# Designing an antibody Fv against a Pseudomonadota transposase

Target, a transposase from Pseudomonadota: MDYFQGVVAEYLRADRSMFVNPEILLQLDEGVGPKKGRFWYCDLMAVSFRERSVYLCEVTYSTSASALIKRLGSWRTHWPELKTAICRDCNIASDWPILPWVFLPETHKAVYDRKLLALGLSKHSGMPAPRFTALEGVVPWKYRTWDRVSEAHKSHSP

Starting Fv, with VH and VL each numbered sequentially: VH: QVQLQESGPGLVKPSETLSLTCTVSGFSVSDYFLSWIRQPPGKGLEWIGYILHATTTSFHSPLKSRVTISVDTSKNQFSLKLSSVTAADTAVYYCAKYEAVELDDDDYTLKAGYWGQGTLVTVSS VL: DIQMTQSPSSLSASVGDRVTITCRASENIGNYLAWYQQKQGKAPKLLLYAGTNLADGVPSRFSGSGSGTDYTLTISSLQPEDFATYFCQHAYSTAFTFGQGTKLEIK

Backbone model:
């Protein structure tokens, strides 16, 4: 887990109902042998018991966001299978929403947003549009612990 | 066929909230870059903000504290709210749809290819 | 936000003239520039995107050039329907700032 993933993990854990599993294997097929093109190591999986929701968190500081967009495209293509695999392997109730959540610098947001539009999410599975949080906003002096509502509501604290 | 149409009150009192709705057809509001742009009488265009995929927003810095853009997917509409208005907010308000266009080597630009007809909002006491 | 400065702010020309309008950005915006035409009482219409690419249905007398911070719109032989106000816009950052406009009038 790199430095920025660590910063995001601490940001997520500031909500005490949030359980975070770093570098988790997402594998479409059952068993011990992941198949090429059918598995991913997610940067952080966050499970919110308060919200009854699972967040697939991806953290990048890349100026091009190319690897992130490629991953989102792969998840879009396999979304129903991916949801099934997560519920199967993590014992998550099938009616809990699973949502992508991306963390990148505000200065790279324009590149990401353009590429996300070109990706065309709505033409395929039911993959929700990824939530965005700027890395500049997840430093400790930008959020409160304890009484904070999760980032899912785009609110750090009142 | 892609169409956008602005609607809302043409007159707003100072200090109140300006509220406009853009009704779209030919595409889903949750799929695209959708933007509000305004033009004070006799002046140039001012970009207000965008919403992408009904979730991600960005705003013109001077307006950011007063602007909300939101989506109603069931009505295929997106809306602008501008709080604490003054006479300086008198303008024709446009909604627009941006599209991604591939340049070279996994690089993209945006273009506002579709615009509504515009609606005049006057702020007057 | 990135500032866009157009010049001239207004211009008088005759049918058949070659017209040049410039747009300067306060920082490098790459190829993320578009040009719009707006006729009196109408919504803006896209002319060019990516600095040089013609939008669908735009006549070939319109062309764009430039890079970095300096961009130019050229109309090679002005037609009666080209009298309008022209705007540049960048989409380089998350704030899609417009230039202040250039009004093109018939002489």
């Amino acid at each position: 887990m790199d430095y920025f993933q660590g910063v995001v993990a601490e940001y997520l854990r500031a909500d005490r109902s949030m359980f975070v599993n770093p570098e988790i294997l997402l594998q479409l097929d059952e068993g011990v042998g992941p198949k090429k093109g059918r598995f991913w190591y997610c940067d952080l999986m966050a499970v919110s018991f308060r919200e009854r929701s699972v967040y697939l968190c991806e953290v990048t500081y890349s100026t091009s966001a190319s690897a992130l967009i490629k991953r989102l495209g792969s998840w879009r293509t396999h979304w129903p299978e991916l949801k099934t695999a997560i519920c199967r392997d993590c014992n998550i109730a099938s009616d809990w929403p699973i949502l992508p959540w991306v963390f990148l610098p505000e200065t790279h947001k324009a590149v990401y947003d353009r590429k996300l539009l070109a990706l065309g999410l709505s033409k395929h599975s039911g993959m929700p549009a990824p939530r965005f949080t700027a890395l500049e906003g997840v430093v400790p002096w930008k959020y409160r612990t304890w009484d904070r509502v999760s980032e899912a509501h785009k609110s750090h604290s009142p | 066929q892609v169409q956008l149409q602005e609607s809302g009150p043409g007159l707003v009192k100072p200090s109140e909230t300006l509220s406009l709705t853009c009704t779209v057809s030919g595409f889903s509001v949750s799929d695209y870059f959708l933007s509000w742009i305004r033009q004070p009488p006799g002046k140039g265009l001012e970009w207000i903000g965008y919403i992408l995929h009904a979730t991600t927003t960005s705003f013109h810095s001077p307006l950011k504290s007063r602007v909300t853009i939101s989506v109603d997917t069931s009505k295929n509409q997106f809306s602008l709210k501008l709080s604490s208005v003054t006479a300086a907010d008198t303008a024709v308000y446009y909604c627009a749809k941006y599209e991604a266009v591939e340049l070279d080597d996994d690089d993209y630009t945006l273009k506002a290819g579709y615009w509504g007809q515009g609606t005049l909002v006057t702020v007057s006491s | 936000d990135i500032q866009m400065t157009q010049s001239p702010s207004s211009l008088s020309a005759s049918v058949g003239d070659r017209v040049t309008i410039t747009c300067r950005a306060s920082e490098n915006i790459g190829n993320y520039l578009a040009w719009y035409q707006q006729k009196q009482g109408k919504a803006p219409k896209l002319l060019l995107y990516a600095g040089t690419n013609l939008a669908d249905g735009v006549p070939s007398r319109f062309s764009g050039s430039g890079s970095g911070t300096d961009y130019t719109l050229t109309i090679s032989s002005l037609q009666p329907e080209d009298f309008a106000t022209y705007f540049c816009q960048h989409a380089y950052s998350t704030a899609f700032t417009f230039g202040q406009g250039t009004k093109l009038e018939i002489k």

All structures and binding effects here are predicted by computation, and none is measured.

## 1. VH D106E and L110N

Is this variant predicted to bind less or more avidly than the starting design, our baseline?

Result: Less avidly. VH D106 forms a salt bridge with target K115 and hydrogen-bonds to S66, while VH L110 lies against target R114. The variant finds no reliable binding position. Glutamate's extra length or asparagine's polarity could be responsible.

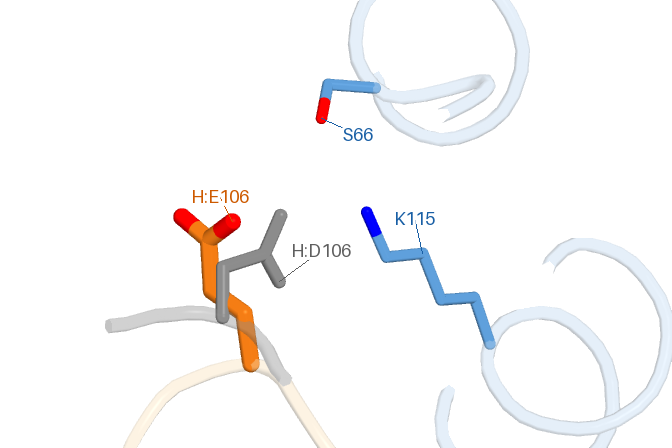
VH D106E with target S66 and K115; close-ups show old side chains in gray, new ones in orange and the target in blue. Here and below, any dashes link polar atoms that lie close in one sampled model; the text follows the consensus of the predictions, so the two can differ.

## 2. VH L52T and VL Y32W

Does this pair improve predicted binding?

Result: No, it is a regression. VH L52 rests on target D113 and L117, and VL Y32 on target R114. The variant has no dependable placement, so we can only suspect that threonine covers too little surface or tryptophan needs too much room.

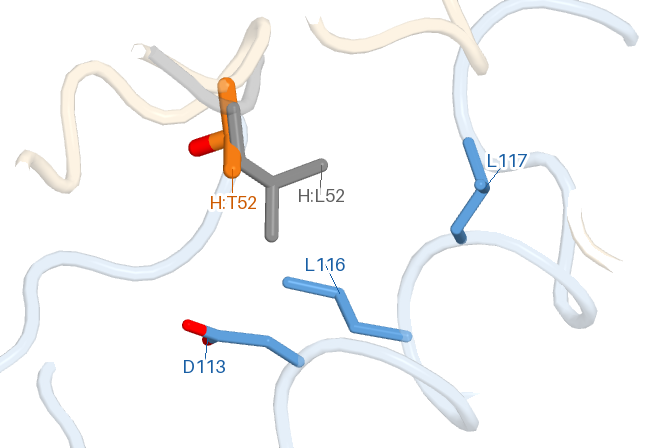
VH L52T laid onto the earlier design's pose, with target D113, L116 and L117.

## 3. VH E99L and L110R

Do these mutations help, hurt or leave predicted binding unchanged?

Result: They hurt, and no clear complex emerges. VH E99 only grazes target L117, whereas VH L110 contacts target R114. Arginine at 110 may be repelled by that like charge, though E99L could also contribute.

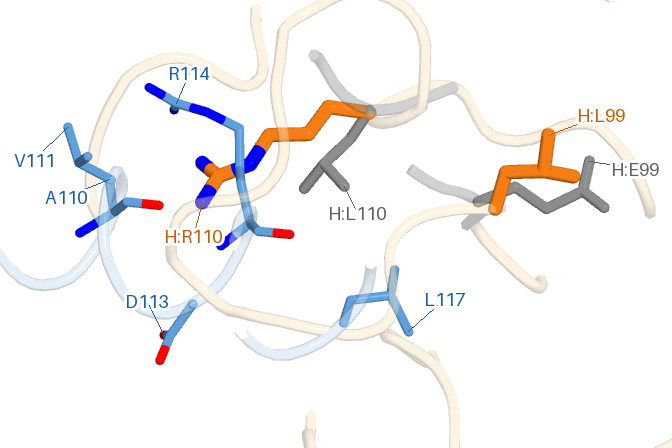
VH L110R and E99L laid onto the earlier design's pose, with target A110, V111, D113, R114 and L117.

## 4. VH Y98R

Is Y98R a predicted upgrade?

Result: Yes, an upgrade, and it becomes the baseline. Tyrosine and arginine both merely brush target L117. Elsewhere, VH H53 gains contact with target L121 and VH F33 loses target D113. Any benefit appears indirect.

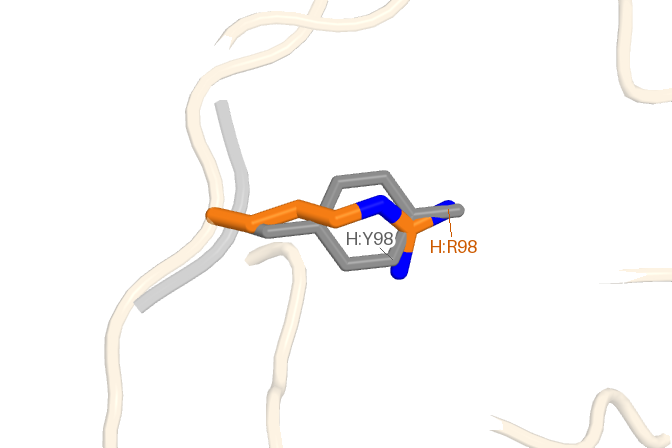
VH Y98R, with no target residue close enough to draw.

## 5. VH A100M

Should we expect less or more avid binding with A100M?

Result: Much less avid. VH A100, in CDR-H3, nestles against target L117 and A118. With methionine, the Fv has no convincing fit. The chemistry stays nonpolar, so the likely problem is space.

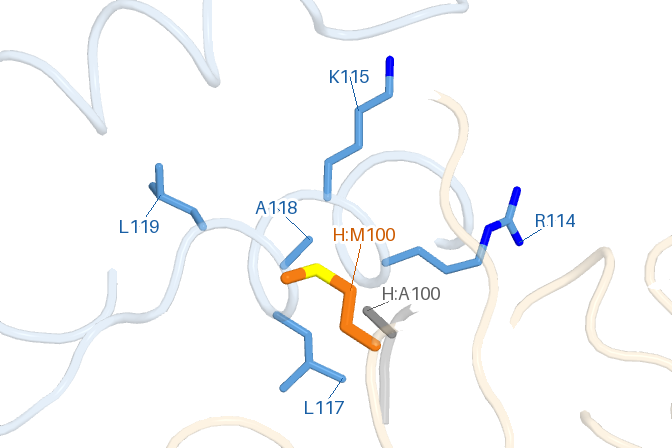
VH A100M laid onto the earlier design's pose, with target R114, K115, L117, A118 and L119.

## 6. VH H53F

Does H53F represent an improvement in modelled binding?

Result: Yes, an improvement, and the baseline takes it. VH H53, in CDR-H2, touches target L116, L121 and A129. Phenylalanine keeps these partners and adds L117. This patch, where a helix runs into loops, is hydrophobic and plausibly suits a nonpolar ring better than histidine.

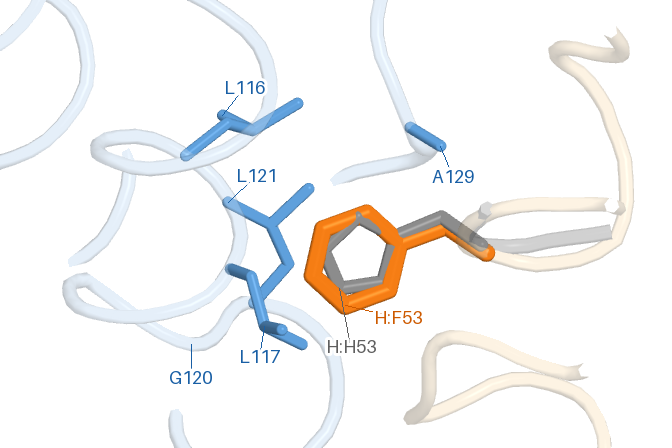
VH H53F with target L116, L117, G120, L121 and A129.

## 7. VH F33L and L52H

How would you rate this pair's predicted effect: helpful, harmful or neutral?

Result: Very harmful. VH F33 and L52 both lean on target L117, with L52 also touching D113. The variant yields no trustworthy arrangement. Shrinking one side chain or making the other polar could spoil that packing, and this design cannot separate the two.

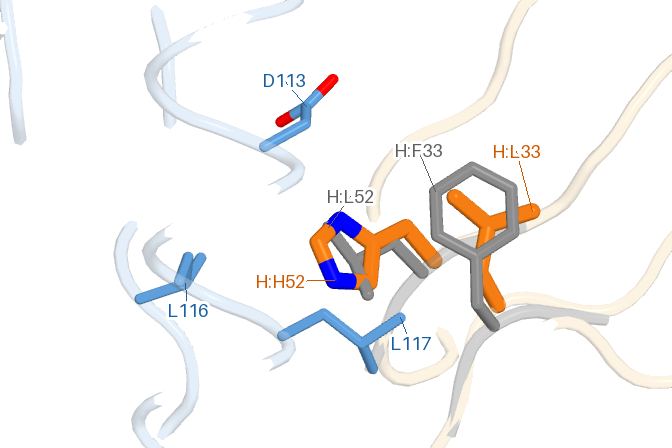
VH L52H and F33L with target D113, L116 and L117.

## 8. VH L110E

Is L110E an upgrade in the prediction?

Result: No, a large downgrade, with no settled binding position. Glutamate might seem a natural partner for target R114, but arginine also offers a hydrocarbon stem and a flat face. VH L110 probably supplies nonpolar packing that glutamate cannot, which would also fit the asparagine and arginine variants.

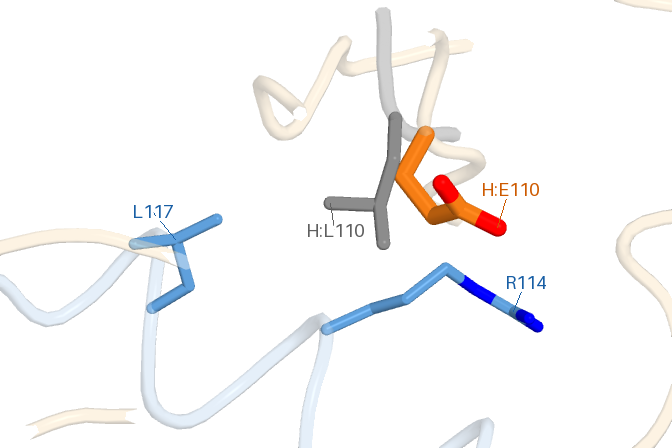
VH L110E with target R114 and L117.

## 9. VH F53Y and VL T94S

Is this variant expected to bind less or more avidly than the baseline?

Result: More avidly, and both mutations carry forward. VH Y53 keeps the ring's packing and adds hydrogen bonds to the backbone of target L116, L117 and L121. VL S94 only skims target K109 and A110, where threonine packs, and the VH T57 backbone gains a hydrogen bond to K109. The new bonds may help, but neither mutation is tested alone.

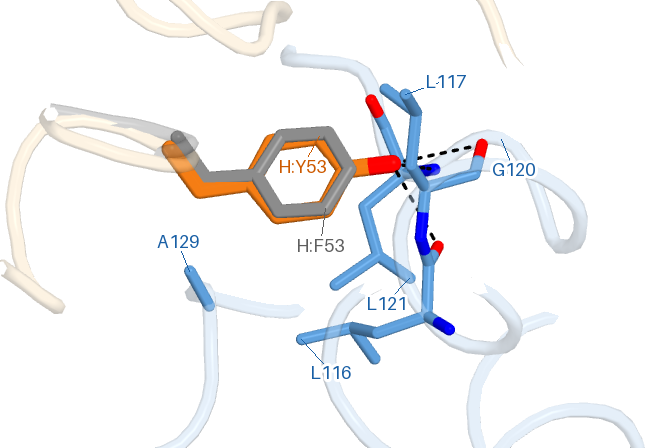
VH F53Y with target L116, L117, G120, L121 and A129.

## 10. VH F33L and Y53F

Does this combination improve computed binding?

Result: Yes, and it becomes the baseline. VH L33 preserves the contact with target L117. VH F53 stays on the target's leucines but gives up tyrosine's hydrogen bonds and the A129 contact. The contacts do not explain the gain. They do suggest that the hydroxyl is dispensable, and tolerance of F33L here casts suspicion on L52H in design 7.

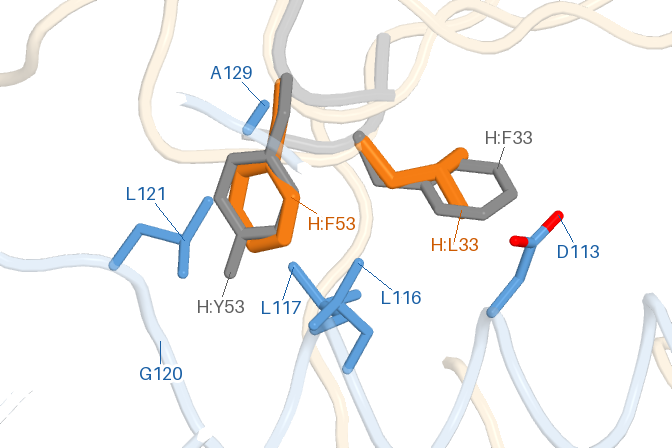
VH Y53F and F33L with target D113, L116, L117, G120, L121 and A129.

## 11. VH R98I and VL S93F

Are these mutations predicted to help, hurt or be neutral?

Result: They hurt. VH 98 remains marginal to the interface. VL F93 goes from serine's faint contact with target A110 to packing on T107, A110 and V111. VH L52, T55 and T56 also gain contacts.

However, VH Y50 loses its hydrogen bond to target K109, and target R114 loses both VL Y32 packing and its bond to the VL A91 backbone. The lost contacts may matter more than the added ones.

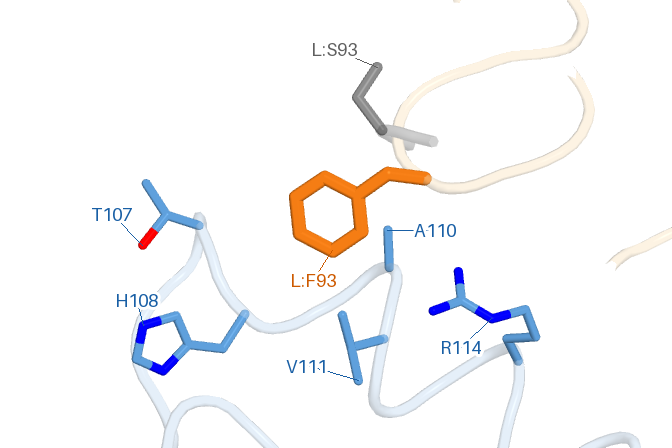
VL S93F with target T107, H108, A110, V111 and R114.

## 12. VH R98Y and VL N53S

Is this pair a predicted upgrade?

Result: Yes, an upgrade, and the baseline adopts both. Restored VH Y98, like arginine, hardly reaches target L117. VL 53, in CDR-L2, makes no lasting target contact before or after. The contacts offer no explanation, and given design 4, neither residue at 98 can be called generally preferable.

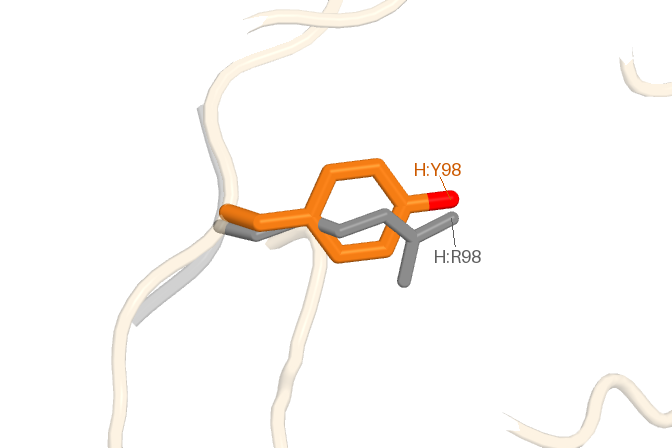
VH R98Y, with no target residue near enough to show.

## 13. VH L52K

Does the model have L52K binding less or more avidly?

Result: Far less avidly, with no well-defined complex. Lysine could in principle pair with target D113, but VH L52 also covers target L117. Placing a charge against that hydrophobic surface probably costs more than a salt bridge could repay.

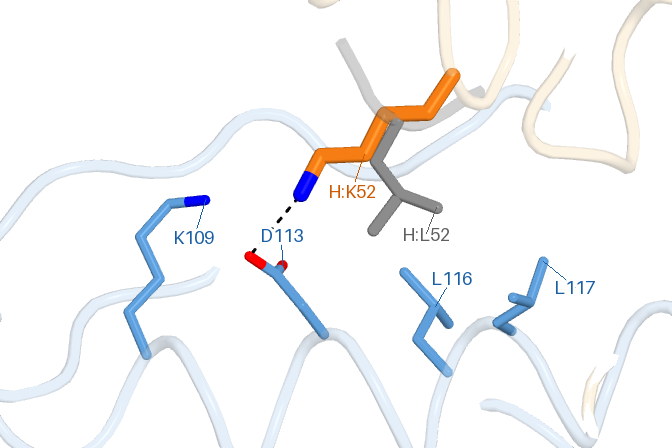
VH L52K with target K109, D113, L116 and L117.

## 14. VH A100K and VL Y32F

Do these mutations represent a predicted improvement?

Result: No, a large regression. VL F32 still lies against target R114. VH K100 keeps target A118 and hydrogen-bonds to its backbone, but loses L117. VH D106 loses its salt bridge to target K115 and its bond to S66, and VH T56 replaces Y50 in bonding to target K109. As with methionine, a long side chain at 100 may displace CDR-H3, although Y32F could share the blame.

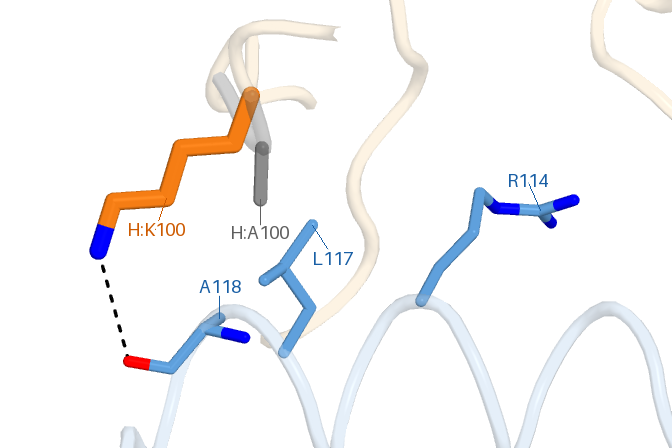
VH A100K with target R114, L117 and A118.

## 15. VL A91V and S93T

Helpful, harmful or neutral: what is the prediction for this pair?

Result: About neutral, so the baseline stays. VL 91 bonds to target R114 through its backbone, which valine does too. VL T93 keeps serine's light touch on target A110 but not on R114. VL S94 gains a hydrogen bond to the A110 backbone, without evident net benefit.

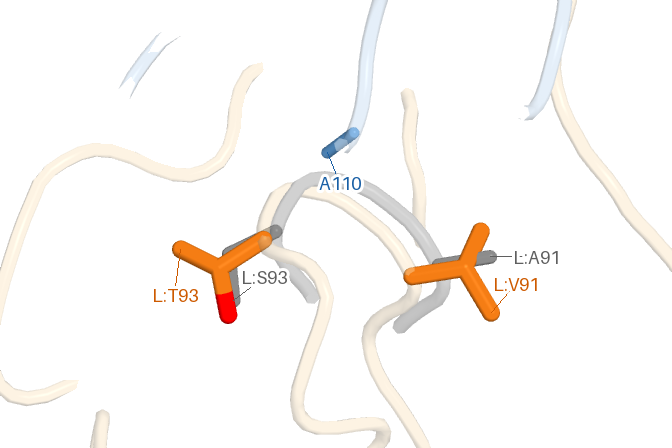
VL A91V and S93T with target A110.

## 16. VL N31G and A91V

Should we expect an upgrade from this pair?

Result: No, more of a sidegrade, and neither mutation is kept. VL 31 has no steady partner on the target as asparagine or glycine, and VL V91 again retains the backbone bond to target R114. Both positions appear to tolerate these changes.

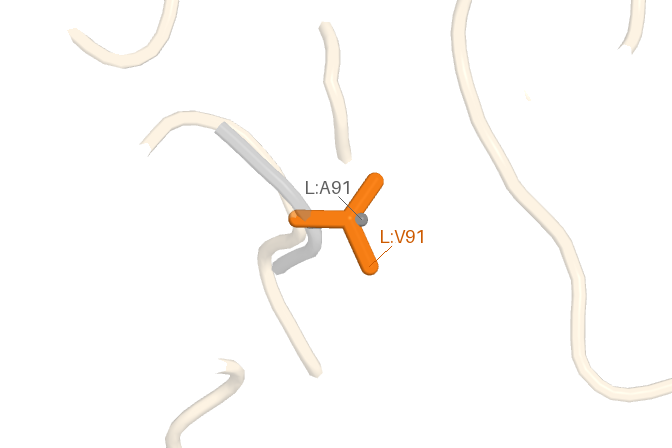
VL A91V, with no target residue close enough to appear.

## 17. VH D31Y and L52H

Is predicted binding less or more avid with these mutations?

Result: Much less avid. VH D31 only brushes target L117 and L121, while tyrosine packs on L121, S122 and K123. VH H52 keeps leucine's partners, adds target L116 and hydrogen-bonds to D113, but VH Y50 stops packing on D113. The added contacts do not explain the decline. Histidine is the likelier cause, since both designs carrying it fare poorly, but it is never isolated.

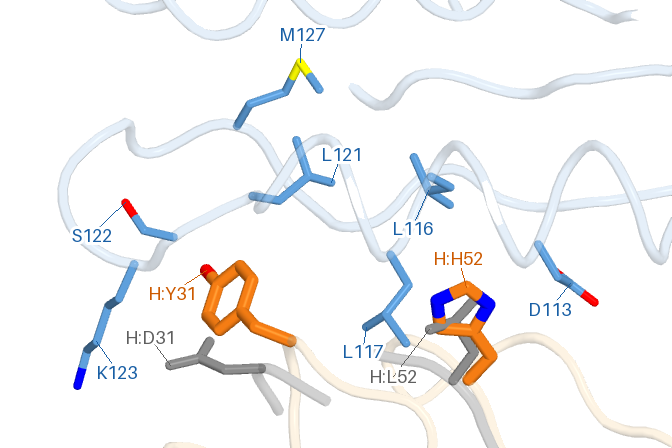
VH D31Y and L52H with target D113, L116, L117, L121, S122, K123 and M127.

## What the target wants

The best Fv is design 12, which carries VH F33L and H53F with VL N53S and T94S. It is predicted to bind far better than the start, with a confidently modelled interface.

Its sequence: VH: QVQLQESGPGLVKPSETLSLTCTVSGFSVSDYLLSWIRQPPGKGLEWIGYILFATTTSFHSPLKSRVTISVDTSKNQFSLKLSSVTAADTAVYYCAKYEAVELDDDDYTLKAGYWGQGTLVTVSS VL: DIQMTQSPSSLSASVGDRVTITCRASENIGNYLAWYQQKQGKAPKLLLYAGTSLADGVPSRFSGSGSGTDYTLTISSLQPEDFATYFCQHAYSSAFTFGQGTKLEIK

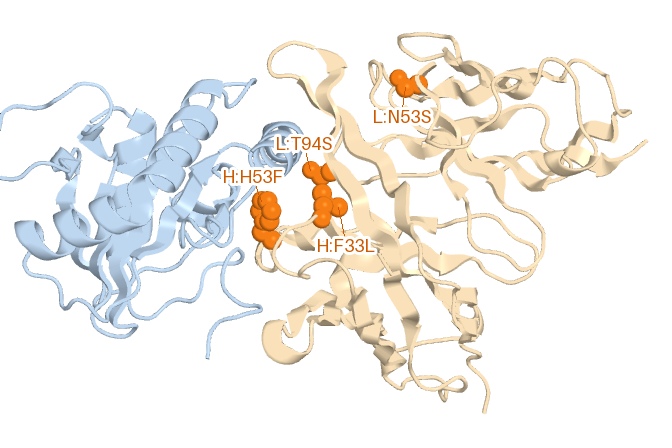
The whole final complex, with the target in pale blue, the Fv in pale orange and side chains that differ from the start as orange spheres.

The predictions favor nonpolar cover around target L117: leucine at VH 33 and 52, a small alanine at VH 100, and phenylalanine at VH 53, which also reaches target L116, L121 and A129. Beside them, VH T55 and T56 rest on target A129 and F132.

They also favor keeping the contacts to the target's charged helical residues. Target R114 lies against VH L110 and VL Y32 and bonds to the backbones of VH Y108, VL A91 and VL Y92. VH D106 holds target K115 and S66, while VH Y50 bonds to target K109 and D113, joined at K109 by the VH T57 backbone.

The predictions disfavor long side chains at VH 100 and polar or charged ones at VH 52 and 110, even when an opposite charge sits nearby. They also suggest avoiding added bulk that gains contacts at the edge while loosening the hold on target R114 or K115.